The target is a GTP pyrophosphokinase family protein from Eubacteriales, and the sequence used here may be one domain of it. Its binding site combines helical surfaces, which mix greasy and polar side chains, with neighbouring strands and loops.

Target sequence: MQKVMDQVLRFLAGIKEQDTKIYEYCIHRIKSPESMKQKLLNKELEVTSSNALLEITDGVGIRIICAFLDDVYAVVDQIKSNPEWQLLKNKDYIAKPKPNGYRSYHLVILVDTDTITIPVEIQIRTISQDSWANLEHQMKYKKEITNRELIQQELKRCADEFASTDVSMQTIRELIMEFDSE

The starting design is a 68-residue minibinder that meets this site with two helices: DDDDEEAEEDFRKFLAAQRQLQALIRALRGADDDDDDDEERRALLSAIKSVYKLMMFYYKAYLRRKHQ

All structures and binding outcomes here are computed, not measured. Each trial edits the current lead, initially the starting design, and is compared with it. Edits always refer to binder residues.

Trial 1 combines L45F and K49N in the second helix, and the variant is predicted to bind far worse. In the lead, both residues rest against the target's I176, and K49 also reaches F179. Phenylalanine is bulkier than leucine, while asparagine lacks the long carbon stem that lets lysine lie along a greasy surface. Either change could spoil the fit, but the variant cannot be placed reliably, so its contacts are unknown.

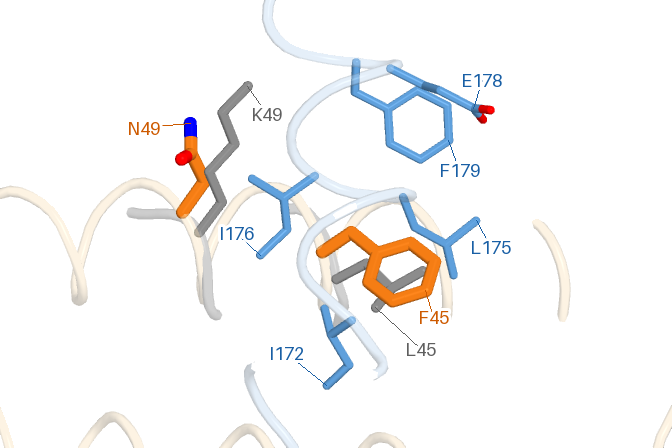
L45F and K49N near the target's I176 and F179, with old side chains in gray, new ones in orange and target residues in blue. Here and below, any dashes link polar atoms that lie close in one sampled model; the discussion ignores those that don't recur across predictions.

Trial 2 pairs L45F with Y59M and underperforms badly in silico. The binder's Y59 lies against the target's I127, D130 and S131, and hydrogen-bonds to D130, N134 and the backbone of S131. Methionine has neither the ring nor the hydroxyl for this mixed role. That is a plausible cost, although no dependable pose emerges and L45F may share the blame.

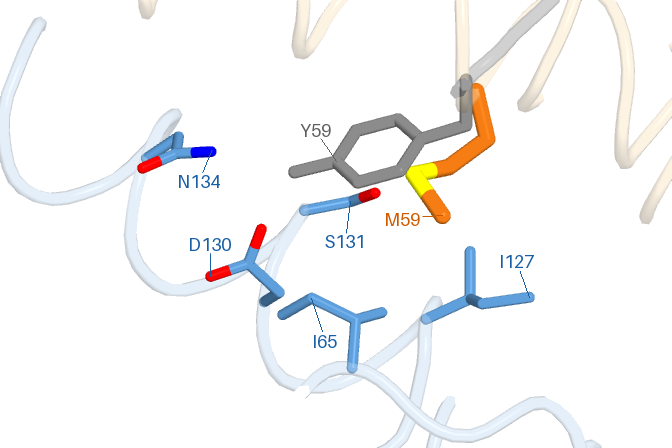
Y59M beside the target's I127, D130, S131 and N134.

Trial 3 makes I25V and L45M, which together are predicted to be very damaging. I25, in the first helix, touches the target's S168, and valine shortens its reach. Methionine puts a more flexible chain where L45 meets the target's I176. The new arrangement is unresolved, but even swaps that keep hydrophobic character can evidently fare poorly.

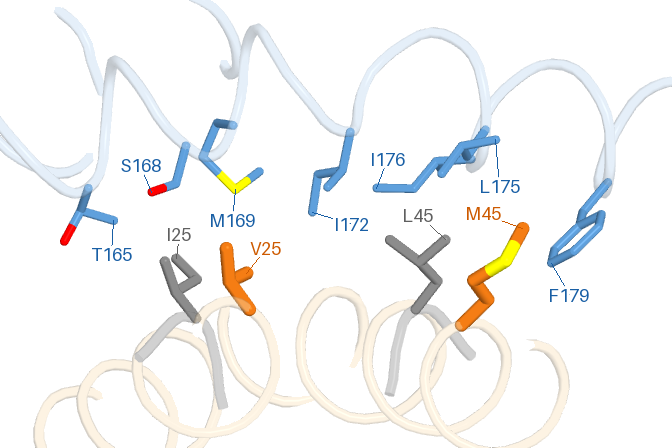
I25V and L45M with the target's S168, M169, I172 and I176.

In trial 4, Y62V and L63V give a variant that is far inferior by the score. Y62 only grazes the target's N134 and Q138, whereas L63 sits against Y25 and I65 on the target's strands. Valine is shorter than both and less comfortable in a helix, so lost reach or a weakened helix could be responsible. There is no trustworthy pose to decide between them.

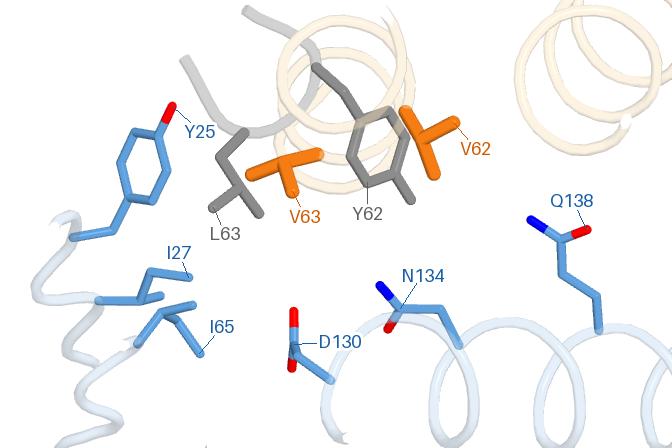
Y62V and L63V near the target's Y25, I65, N134 and Q138.

Trial 5 introduces L45V and M56F, and is predicted to bind worse. The first edit shrinks the side chain facing the target's I176, and the second puts a rigid ring where methionine meets the target's I127. A gap at one spot or crowding at the other is conceivable, though the variant's placement is too uncertain to show either.

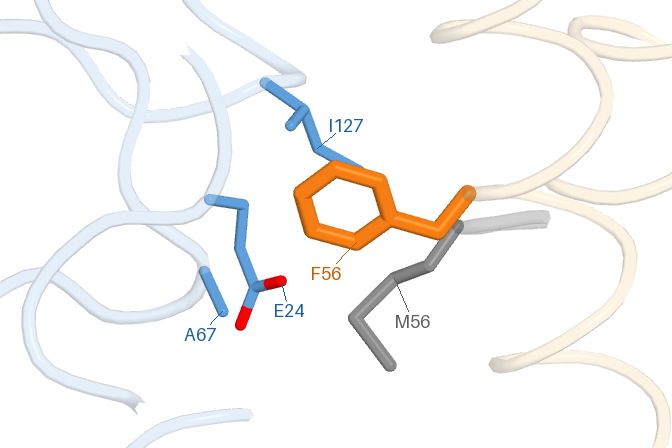
M56F with the target's E24, A67 and I127.

Trial 6, L45A with K49E, underperforms in silico. Alanine removes most of the side chain that met the target's I176. Glutamate reverses the charge at position 49, near the target's acidic E178 and D180, where it might be repelled. These remain inferences, since the binder finds no convincing position.

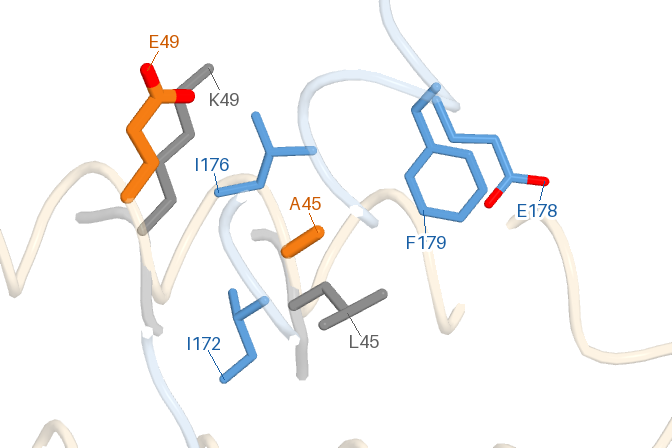
L45A and K49E near the target's I172, I176, E178 and F179.

Trial 7 brings together E8N and L63V, and is predicted to destabilize the complex greatly. The binder's E8 merely brushes the target's Q138, while L63 covers the target's Y25 and I65. The new contacts cannot be read with confidence. L63V has now appeared in two heavy losses, which casts suspicion on it without isolating its effect.

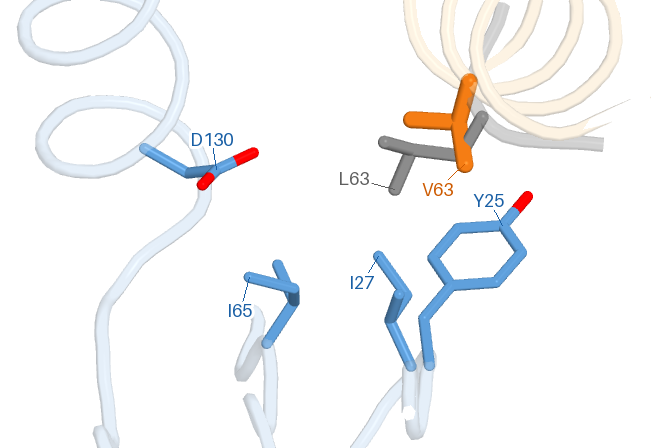
L63V facing the target's Y25, I27 and I65.

Trial 8 makes the single edit Y52H, which outperforms the starting design in silico and becomes the current lead. The tyrosine hydrogen-bonded to the backbone of the target's A67 and touched F68, M169 and F179. Histidine keeps only the contacts with F68 and M169. Elsewhere, the binder's Q18 gains a hydrogen bond to the target's S128, and L21 loses touch with the target's T165. The local contacts do not explain the gain, but a smaller ring may let the binder settle differently.

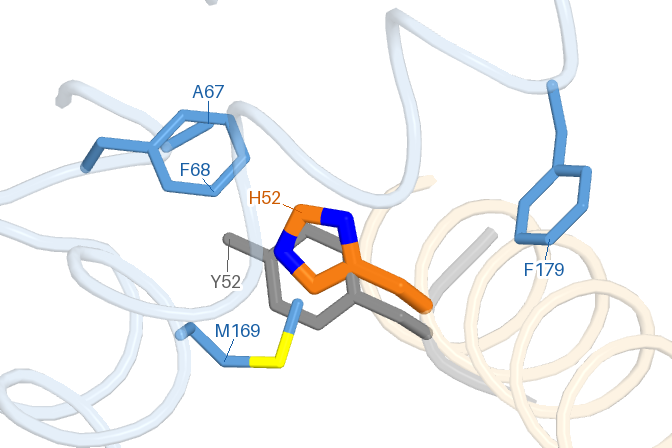
Y52H among the target's A67, F68, M169 and F179.

Trial 9 adds Q18Y and D38R, a pair predicted to be advantageous, and both are carried forward. Q18, in the first helix, hydrogen-bonded to the target's S128 and touched F162. Tyrosine preserves both interactions and also lays its side chain against S128 and T165, so it offers a polar tip with a broader surface. Position 38 has no persistent target contact before or after. Q18Y is the more visible explanation, but the charge reversal may also contribute.

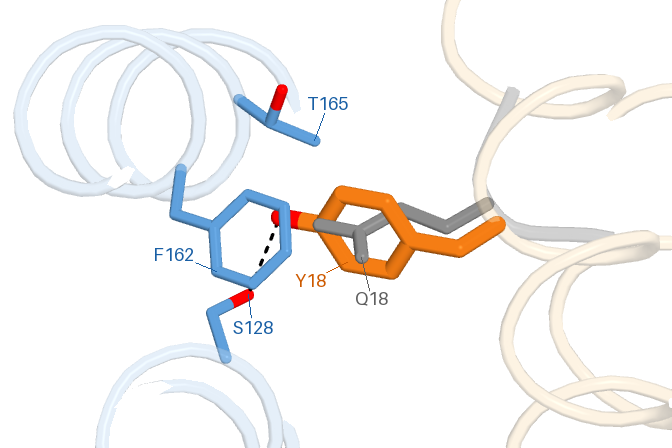
Q18Y with the target's S128, F162 and T165.

Trial 10 tests F14K alone, and the variant is predicted to bind much worse. In the lead, this first-helix phenylalanine covers the target's I127 and S131. Lysine replaces a broad nonpolar ring with a flexible, charged chain, which would be costly to bury there. No reliable pose confirms that reason, but the loss belongs to this one edit.

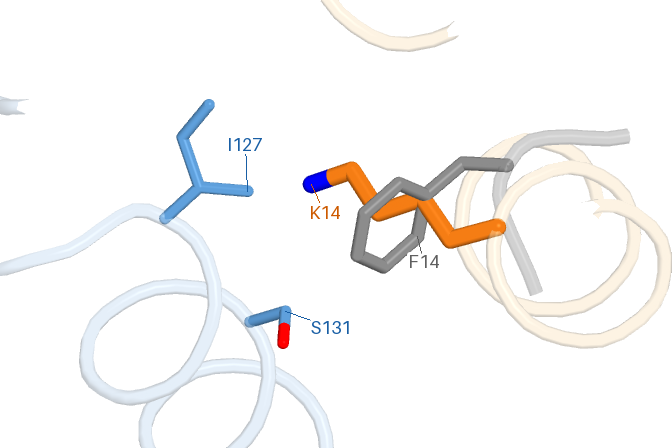
F14K near the target's I127 and S131, with the variant laid onto the earlier design's pose.

Trial 11 combines K60H and L63Y, and is inferior by the score. Histidine stays against the target's E24 and Y25, but trades lysine's salt bridge with E24 for a hydrogen bond. Tyrosine keeps leucine's contacts with the target's Y25, I27 and I65, and adds contact and a hydrogen bond with D130. Meanwhile, the binder's K66 loses its hydrogen bond to the target's N134. The new interactions may not repay the lost ones, particularly the charge pair.

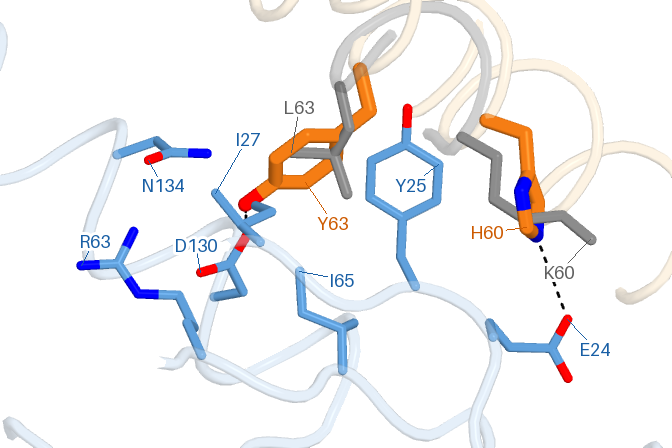
K60H and L63Y with the target's E24, Y25, I27, I65 and D130.

In trial 12, Y18W and L21F are predicted to be strongly destabilizing to the complex. Tryptophan touches the target's E161 and F162 but gives up T165 and S128, including the hydrogen bond. Phenylalanine keeps position 21 against the target's M169 and adds T165. Further along, the binder's I25 and I48 lose the target's M169, and L28 loses I172. The two larger side chains may prop the binder away from this hydrophobic stretch.

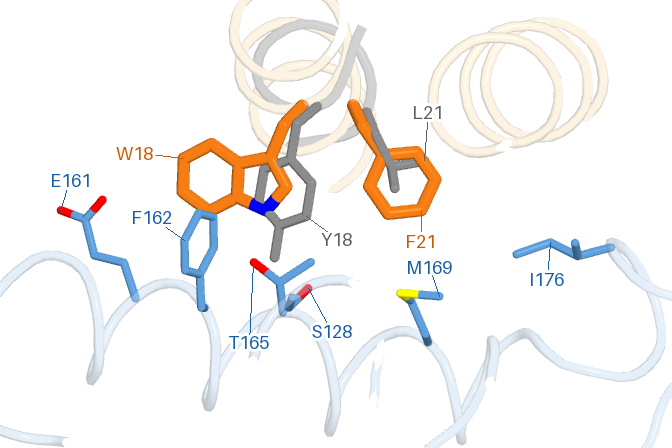
Y18W and L21F near the target's S128, E161, F162, T165 and M169.

Trial 13, E8A with Y62L, falls far below the current lead in silico. The binder's E8 and Y62 only skim the target, both at Q138 and Y62 also at N134. Such light contacts do not account for so large a drop, and the variant has no well-defined pose. A residue that looks peripheral is not necessarily free to change.

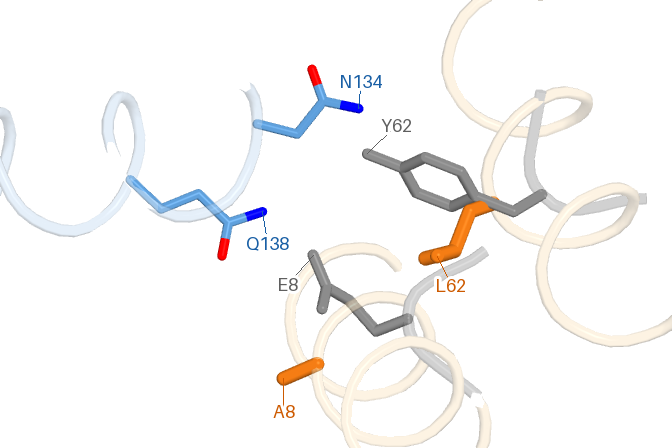
E8A and Y62L near the target's N134 and Q138.

Trial 14 makes R19A and M56I, and the result is predicted to bind better, so it becomes the current lead. Position 19 has no lasting target contact as arginine or alanine. Isoleucine at 56 touches the target's E24 and I127, just as methionine did. A compact, less flexible side chain may suit this spot, which would also fit the loss involving the bulkier M56F. However, the unchanged contacts offer no explanation, and neither edit is tested alone.

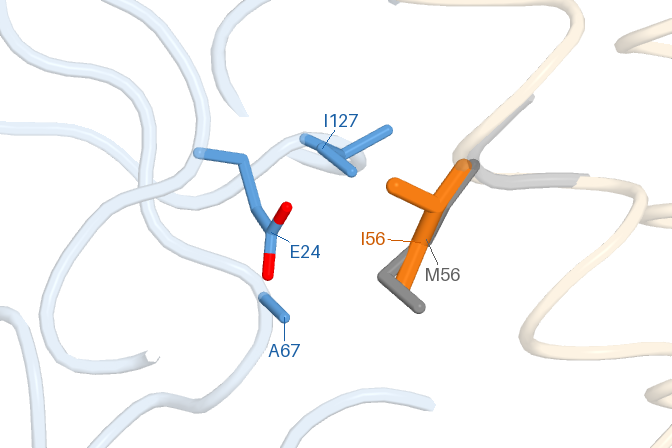
M56I with the target's E24, A67 and I127.

Trial 15 pairs Y18H with L63I and underperforms in silico. Histidine keeps the hydrogen bond to the target's S128 and the contacts with F162 and T165, but no longer nestles against S128. Isoleucine stays on the target's Y25 while exchanging I65 for I27, and the binder's M55 loses the target's I127. A smaller ring and a shifted branch point may each loosen the fit.

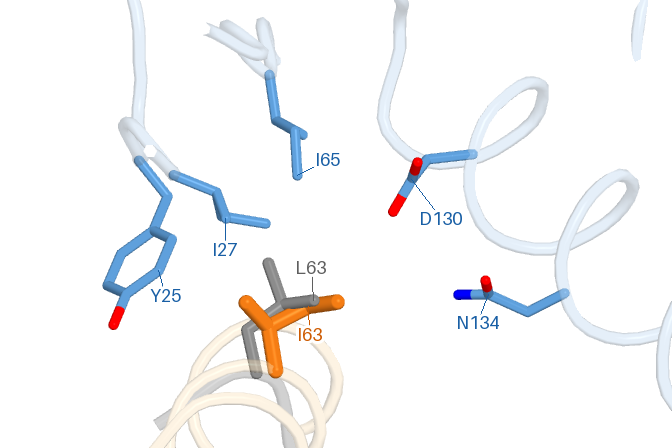
L63I with the target's Y25, I27 and I65.

The best design overall is the lead from trial 14, which carries Q18Y, R19A, D38R, Y52H and M56I. It is predicted to bind far better than the starting design, with a confidently modelled interface in which R38 now forms a salt bridge with the target's E182.

Final sequence: DDDDEEAEEDFRKFLAAYAQLQALIRALRGADDDDDDREERRALLSAIKSVHKLMIFYYKAYLRRKHQ

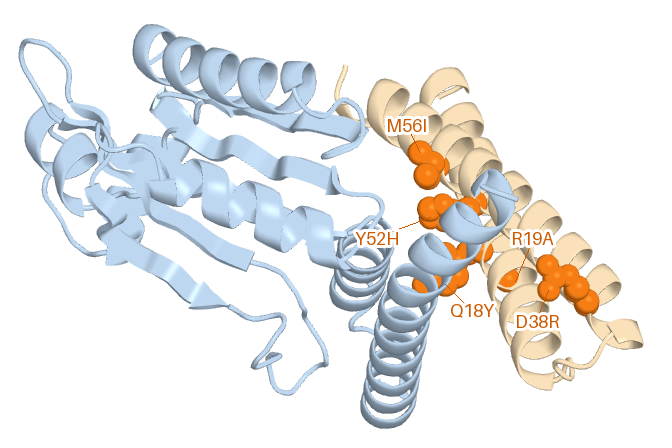
The final complex, with the target in pale blue, the binder in pale orange and side chains that differ from the start as orange spheres.

For this target, the predictions favor nonpolar cover around its I127 and S131, supplied by the binder's F11, F14, M55 and I56, with Y59 adding hydrogen bonds to the target's D130 and the backbone of S131. They favor tyrosine at binder position 18, bridging the target's S128, F162 and T165, and histidine over tyrosine at 52, against the target's F68 and M169. The aliphatic L21, I25, L28, L45 and I48 line the target's stretch from M169 to L175. The binder's K49 and K60 pair with the target's D180 and E24, and L63 fits against the target's Y25 and I65.

The clearest thing to avoid is lysine in place of F14. The predictions also argue against enlarging positions 18 and 21 together, and against replacing L45, K49, Y59, K60, L63 or the lightly engaged E8 and Y62, although these warnings all rest on paired edits.